Side-chain replacements in a minibinder against an Asticcacaulis UPF0033 domain

A histidine stands out from one helix of the target, a UPF0033 domain-containing protein from Asticcacaulis, at the border of a largely nonpolar surface running across to a neighboring strand. The binder is a 65-residue minibinder with three helices. All structures and binding changes described here come from computation, and none has been observed experimentally.

Target sequence: MTNLTKYIVDARGHRCPVPTLRLRKRLEETSQGTVVILWVDDPMAKVDVPHFCNKNNYIITSFNFEGDFMTFAVTRSGAD

Starting binder sequence: SEIEFDIEEFAKAIAESPEHAERFKEFVEDMKKNAKSEDQKKQVEIFEKAGEVAVKIIKEKAGGG

The two are predicted to dock like this:
């Protein structure tokens, strides 16, 4: 519990689909209910990340602007 | 589950580019067609509201004399 970077997907410097594919990979590697934080600076991510999450049944629990990049907190939806 | 999403903050970010706002609205319509779970449907409602706010922001900037 001492290193939270394993829950951070740093995709700055990359364009979609790289950020969303890395996000999915990390979500698949963590237990359901775990929140993963995507760091991204592609301007299209504001559009592509929500669309990608909807398609994959992922829920965006928060969005923040960090100046030079944005963050999406994402978790997997419950199994239905 | 709890969703703490600042619709106004997100809408402002989308509104920085009219092209992105238009693309986002198109994706919201696609999201509405594909949303299956209740969590997805609630999230799409949030995104739809954000898109509507973004359009209002763009119109106010363009229509303001």
């Amino acid at each position: 519990m001492t290193n939270l970077t394993k829950y951070i997907v740093d995709a700055r410097g990359h364009r979609c689909p790289v950020p969303t594919l890395r996000l999915r990979k990390r979500l698949e590697e963590t237990s359901q209910g775990t929140v993963v934080i995507l760091w991204v600076d592609d301007p299209m991510a504001k559009v592509d990340v929500p669309h990608f999450c909807n398609k994959n049944n992922y829920i965006i629990t928060s969005f923040n602007f960090e100046g030079d990049f944005m963050t999406f907190a994402v978790t997997r939806s419950g199994a239905d | 589950s709890e969703i703490e999403f600042d619709i106004e903050e997100f809408a402002k970010a989308i509104a920085e580019s009219p092209e992105h706002a238009e693309r986002f609205k198109e994706f919201v319509e696609d999201m509405k067609k594909n949303a299956k779970s209740e969590d997805q449907k609630k999230q799409v409602e949030i995104f739809e509201k954000a898109g509507e706010v973004a359009v209002k922001i763009i119109k106010e900037k363009a229509g303001g004399g």

The site comprises the target's helical face from P43 to K55, including that histidine, H51, the strand from Y58 to F63, and nearby residues such as F65 and F72. Replacements always refer to the binder. Each mutant is built on the best design so far, initially the starting binder.

Mutant 1. In A35L/Q43V, the original loop residue A35 only grazes target N54, while Q43, in helix 3, hydrogen-bonds to the backbone of target Y58 and I60 and rests against I59. Carrying these replacements, the binder is predicted to interact far more weakly than the starting design, which is retained. No reliable complex is obtained. Valine cannot make side-chain hydrogen bonds to the strand, a plausible cause, although the bulkier L35 may contribute.

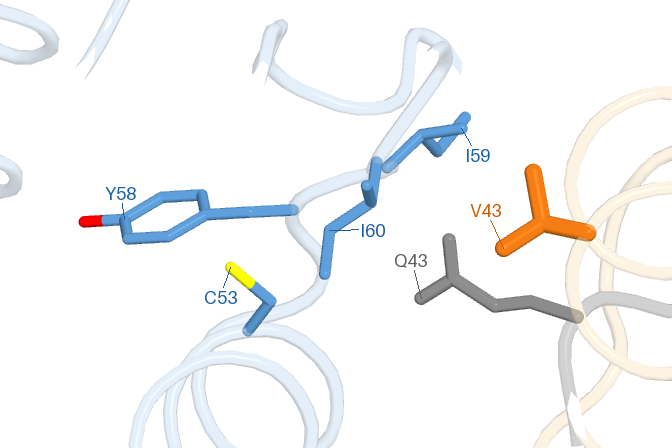
Q43V beside target Y58, I59 and I60, with the old side chain in gray, the new one in orange and target residues in blue. Dashes in these pictures mark polar contacts in a single prediction; the discussion ignores those that don't recur across predictions.

Mutant 2. E4N/F5M/P18A alters E4, which pairs backbone to backbone with target T61; F5, which lies against target I60, S62 and F63; and P18, which has no lasting target contact. The variant and the starting design are predicted to bind about equally, so nothing is adopted. N4 only brushes T61 and M5 keeps just I60, while binder E16 gains a salt bridge to target K46. These changes may offset one another.

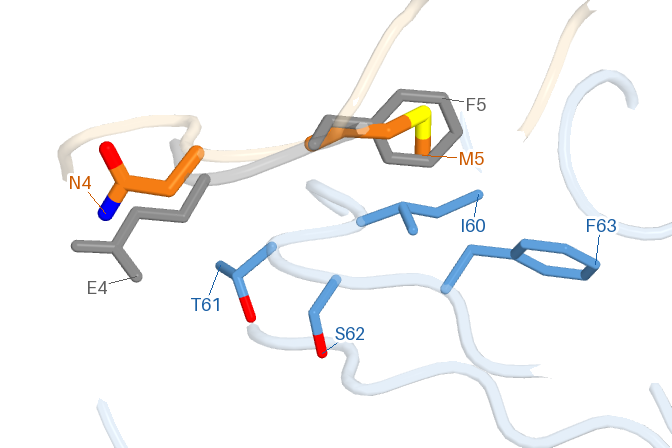
F5M and E4N beside the target strand from I60 to F63.

Mutant 3. F10L/M31I changes two nonpolar residues: F10 in helix 1 contacts target K46, F63 and F72, and M31 in helix 2 contacts target P50, H51 and N54. Set against the starting design, the variant is a far weaker binder in the prediction and is discarded. The model cannot place it with confidence. Leucine lacks the broad ring of phenylalanine, and branched isoleucine lacks the reach of methionine, so either could leave the interface poorly filled.

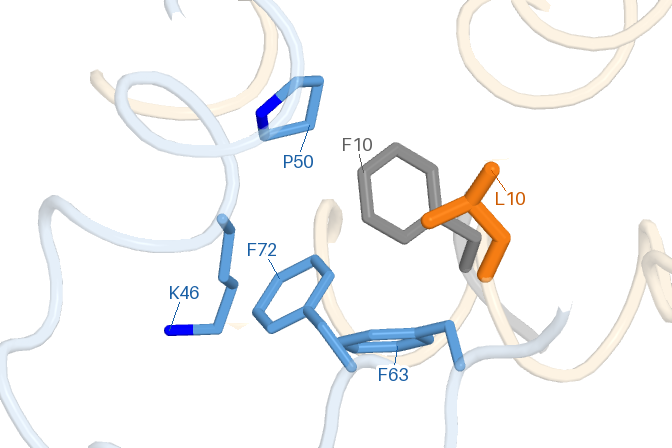
F10L among target K46, P50, F63 and F72.

Mutant 4. E4L/D30V replaces E4, the backbone partner of target T61, and D30 in helix 2, which hydrogen-bonds to target H51. The predicted consequence is weakened binding, and the starting design stands. L4 preserves the backbone bond, but V30 makes no persistent contact, and binder I3 loses target I59. Removal of the polar partner of H51 is a likely contributor.

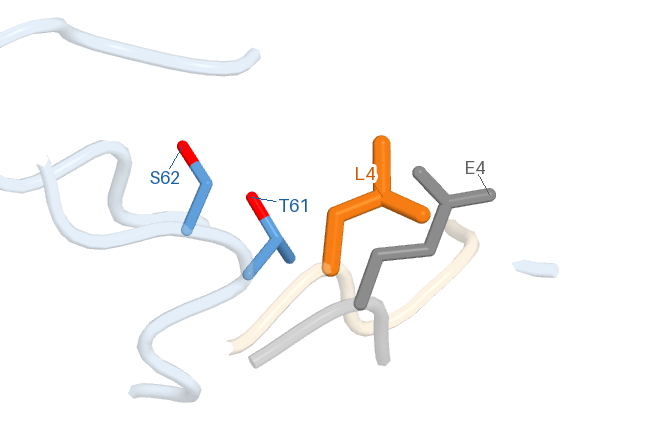
E4L next to target T61 and S62.

Mutant 5. E4N/F27H combines a replacement at the residue paired with target T61 with one at F27, whose ring lies on target V47 and H51. With this pair, the binder forms a stronger predicted interaction than the starting design and becomes the best design so far. N4 keeps the backbone pairing. H27 retains both ring contacts and adds a hydrogen bond to the backbone of V47. A flat ring that also donates a hydrogen bond probably suits this partly polar spot, though F27H is not tested alone.

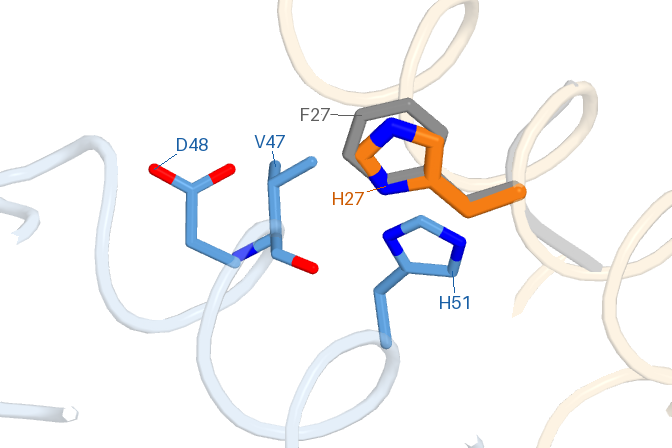
F27H facing target V47, D48 and H51.

Mutant 6. E9K/I14L modifies helix 1, where E9 hydrogen-bonds to the backbone of target F65 and I14 just reaches target K46. Compared with the best design so far, the variant is predicted to bind more tightly, and both replacements are carried forward. K9 lies along target F63 and F65 and hydrogen-bonds to N64, L14 settles against K46, and binder A13 gains F65. The bond from binder D30 to target H51 is lost. The gain may reflect wider nonpolar coverage, with the long stem of lysine covering aromatic surface.

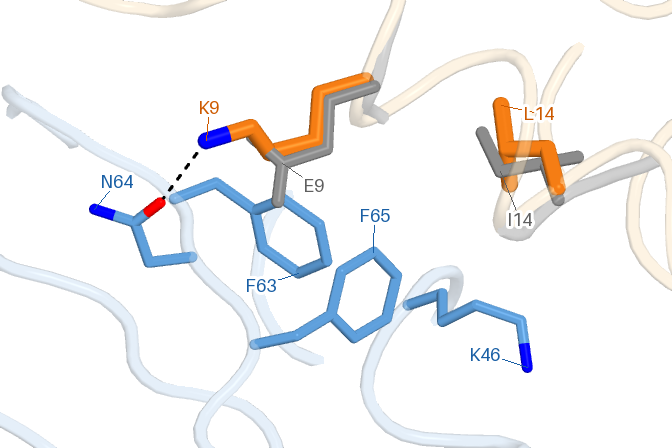
E9K and I14L near target K46, F63, N64 and F65.

Mutant 7. F24V/F47K replaces two rings: F24 in helix 2 covers target V47 and P50, and F47 in helix 3 covers target P50 and I60. The variant, set against the best design so far, is predicted to be a much weaker binder and is rejected. No dependable binding mode emerges. Shrinking one ring to valine and exchanging the other for a charge probably dismantles the nonpolar enclosure of P50, but the two effects cannot be separated.

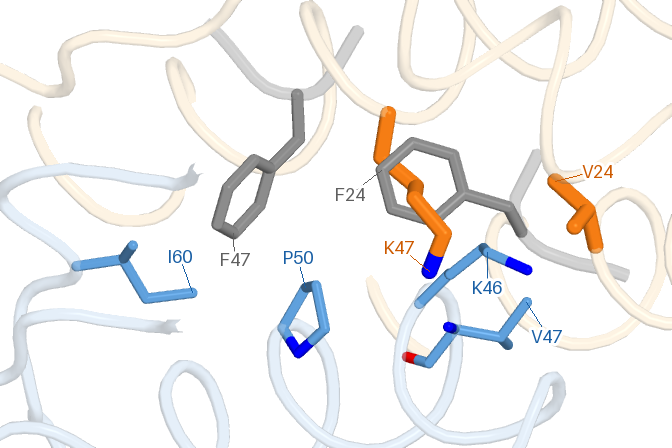
F47K and F24V around target K46, V47, P50 and I60.

Mutant 8. K9E/D39E reverts K9, which contacts target F63, N64 and F65, and lengthens D39 in helix 3, which touches target I59 and hydrogen-bonds to S77. The modelled consequence is weaker binding, so neither replacement is kept. E9 returns to a single bond with the F65 backbone. E39 keeps the aspartate's contacts and adds a bond to the backbone of target G78, while binder Q43 loses its bond to target Y58. Together with mutant 6, this suggests that lysine suits position 9 better than glutamate.

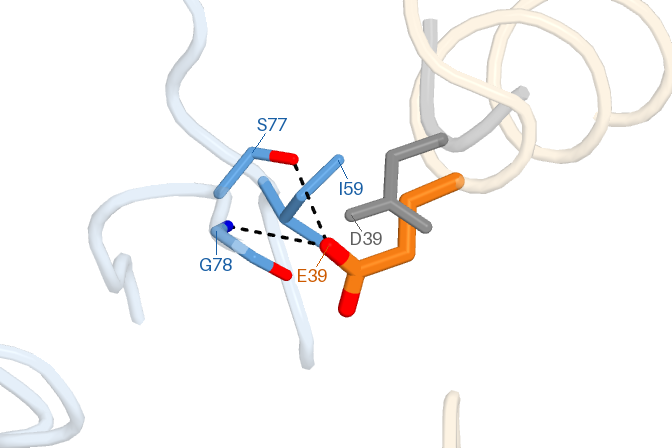
D39E near target I59, S77 and G78.

Mutant 9. P18A/Q43N alters P18, which lies away from the target, and shortens Q43, which bonds to the backbone of target Y58 and I60 and touches I59. Carrying both, the binder has a stronger computed interaction and becomes the best design so far. A18 makes no contact. N43 keeps the I60 bond and lies against I59 and I60. Binder M31 and N34 gain hydrogen bonds to target N54 and binder D30 regains target H51, although the binder's L14 and Q40 each lose a contact. The shorter amide may let helix 2 sit closer to the target.

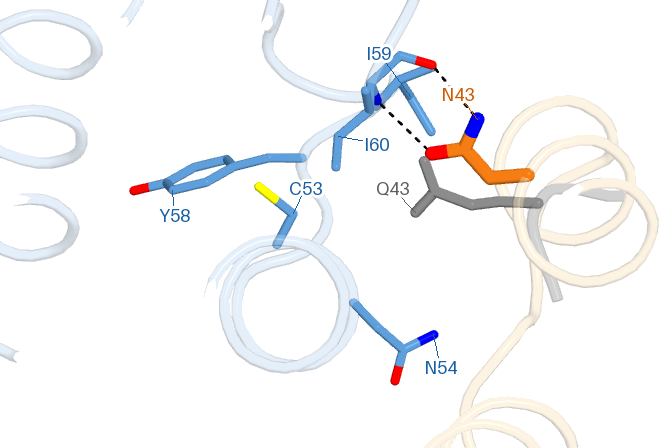
Q43N beside target C53, N54, Y58, I59 and I60.

Mutant 10. R23Y/N43Q replaces R23 in helix 2, which lies over target M44 and V47, and reverts N43, which engages target I59 and I60. Relative to the best design so far, the variant is predicted to bind more weakly and is dropped. Y23 touches only M44. Q43 still bonds to the I60 backbone, but the bonds from binder M31 and N34 to target N54 disappear. This mirrors mutant 9 and supports a preference for asparagine, though Y23 may share the cost.

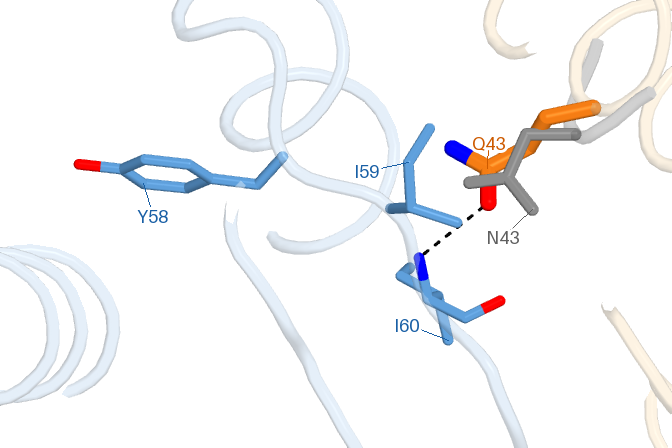
N43Q against target Y58, I59 and I60.

Mutant 11. F5M/I7P/K42L changes F5, which contacts target I60, S62 and F63, along with I7 and K42, neither of which holds a target contact. Set against the best design so far, the variant is a stronger predicted binder, and all three replacements are carried forward. M5 spans target I60 through F63, now including T61. Binder F10 gains target F65 and binder N34 gains the backbone of target N54, while K9 and N43 each give up a contact. Flexible methionine may follow the strand well, but mutant 2 contains it without any gain. P7 and L42 remain off the interface and could act through the binder's fold.

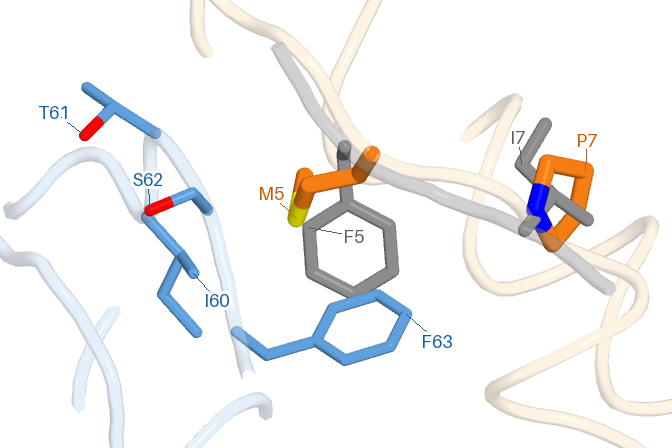
F5M and I7P with target I60, T61, S62 and F63.

Mutant 12. In H27Q/A35L/N43Q, the original H27 bonds to the backbone of target V47 and rests on H51, A35 skims target N54, and N43 touches target I60 and bonds to its backbone. The predicted consequence is greatly weakened binding, and the mutant is set aside. Q27 keeps H51 but loses the V47 bond, L35 finds no stable partner, and Q43 reaches the backbone of both Y58 and I60. Binder I3 and M5 lose target T61. The missing V47 bond and a shifted fit along the strand may both matter.

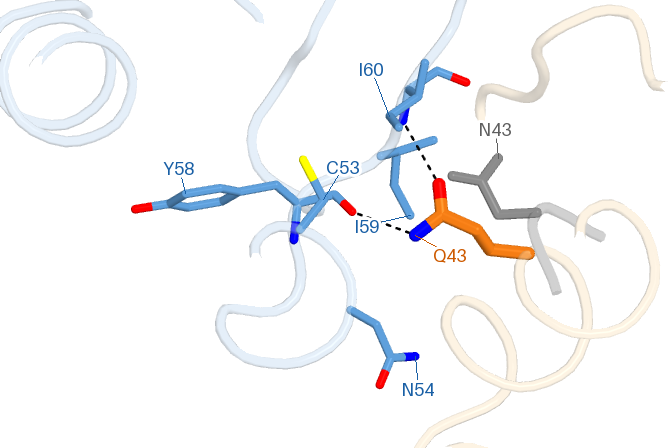
N43Q near target C53, N54, Y58, I59 and I60.

Mutant 13. I3Q/H27N replaces I3, which lies on target I59 and T61, and H27, the partner of target V47 and H51. With these replacements, the binder's predicted interaction roughly matches that of the best design so far, which stays in place. N27 reproduces both histidine contacts, suggesting that a suitably placed donor can substitute for the ring. Q3 disengages, and the backbone pairing of binder N4 moves from target T61 to F63. A new salt bridge from binder K9 to target E66 may offset the losses.

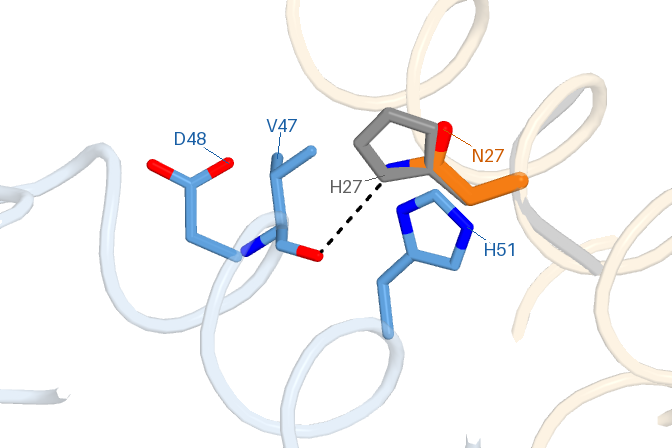
H27N facing target V47, D48 and H51.

Mutant 14. N4K/A18P/F47Y changes N4, paired with the backbone of target T61; A18, which has no contact; and F47, which covers target P50 and I60. Against the best design so far, the variant is predicted to bind far more weakly and is not kept. K4 loses the pairing and only skims I60 and T61, and the binder's I3 and M5 each lose a strand contact. P18 stays off the interface, and Y47 retains both ring contacts. A loosened N-terminal segment, a hydroxyl in nonpolar surroundings or a proline effect on the fold could each contribute.

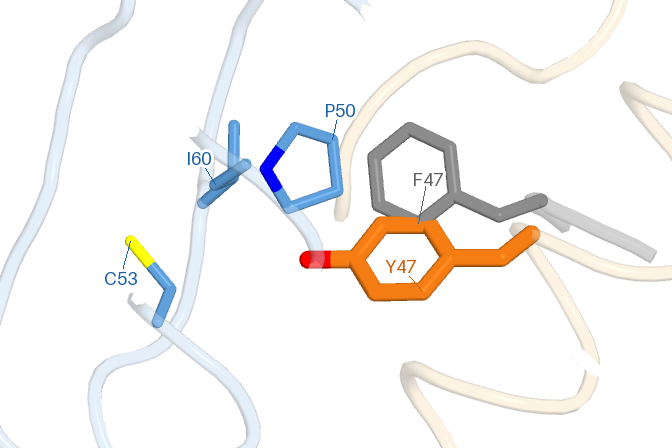
F47Y near target P50, C53 and I60.

Mutant 15. I3V/F10M replaces I3, on target I59 and T61, and F10, which now contacts target K46, F63, F65 and F72. The variant is a far weaker binder than the best design so far in the model, and is discarded. V3 makes only glancing strand contacts, M10 keeps F63 alone, and binder H27 loses its bond to target V47. Since mutant 13 tolerates losing the I3 contacts, removal of the F10 ring is the likelier cause.

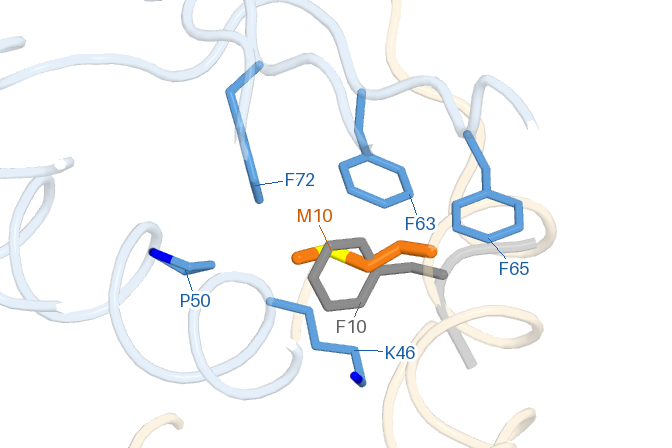
F10M among target K46, P50, F63, F65 and F72.

Mutant 16. L14V/N34L/N43I alters L14, which touches target K46; N34, which bonds to both the side chain and backbone of target N54; and N43, which bonds to the backbone of target I60. The computed consequence is severely weakened binding, and the replacements are rejected. No credible complex is found. Two amides become hydrocarbons that cannot supply these bonds, which probably leaves polar target groups unpaired, although the smaller V14 may add to the loss.

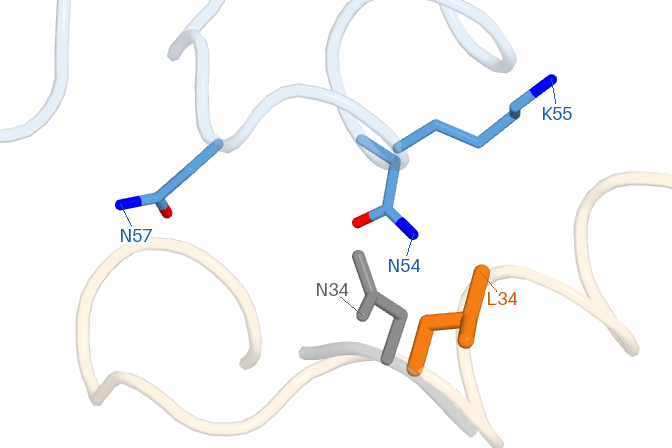
N34L beside target N54, K55 and N57.

The best design overall is mutant 11, which carries E4N/F5M/I7P/E9K/I14L/P18A/F27H/K42L/Q43N. It is predicted to bind far more strongly than the starting design, with a confidently modelled interface.

Final binder sequence: SEINMDPEKFAKALAESAEHAERFKEHVEDMKKNAKSEDQKLNVEIFEKAGEVAVKIIKEKAGGG

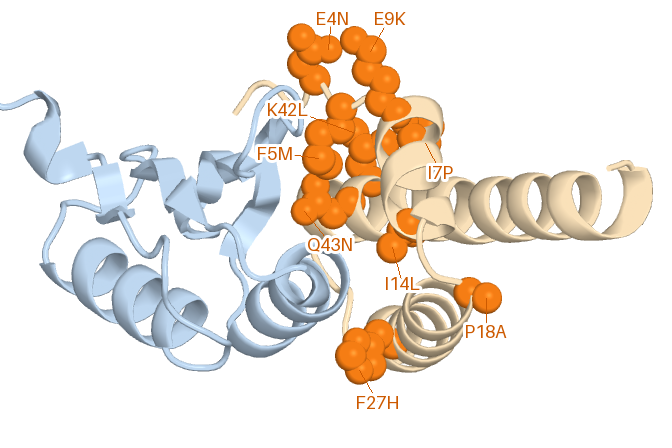
The final complex, with the target in pale blue, the binder in pale orange and side chains that differ from the start as orange spheres.

The predictions favor an aromatic center with precisely sized polar groups around it, although every preference is inferred from combined replacements. Binder F10 serves target K46, F63, F65 and F72, while binder F24 and F47, supported by M31, enclose target P50. At the edge of this center, lysine at binder position 9 and leucine at 14 extend the coverage of target F63 and K46.

On the target helix, the favored partners are a compact hydrogen-bond donor at binder position 27 (histidine, or possibly asparagine) for the V47 backbone, aspartate at 30 for H51, and asparagine at 34 for N54. On the target strand, they are asparagine at binder position 43 for the I60 backbone, and an N-terminal segment that pairs its backbone with the strand and offers a nonpolar side chain such as methionine at 5. The predictions argue against removing the central rings, putting charge or a hydroxyl at binder position 47, lengthening the side chain at 27 or 43 to glutamine, and replacing the polar residues at 30, 34 and 43 with hydrocarbons.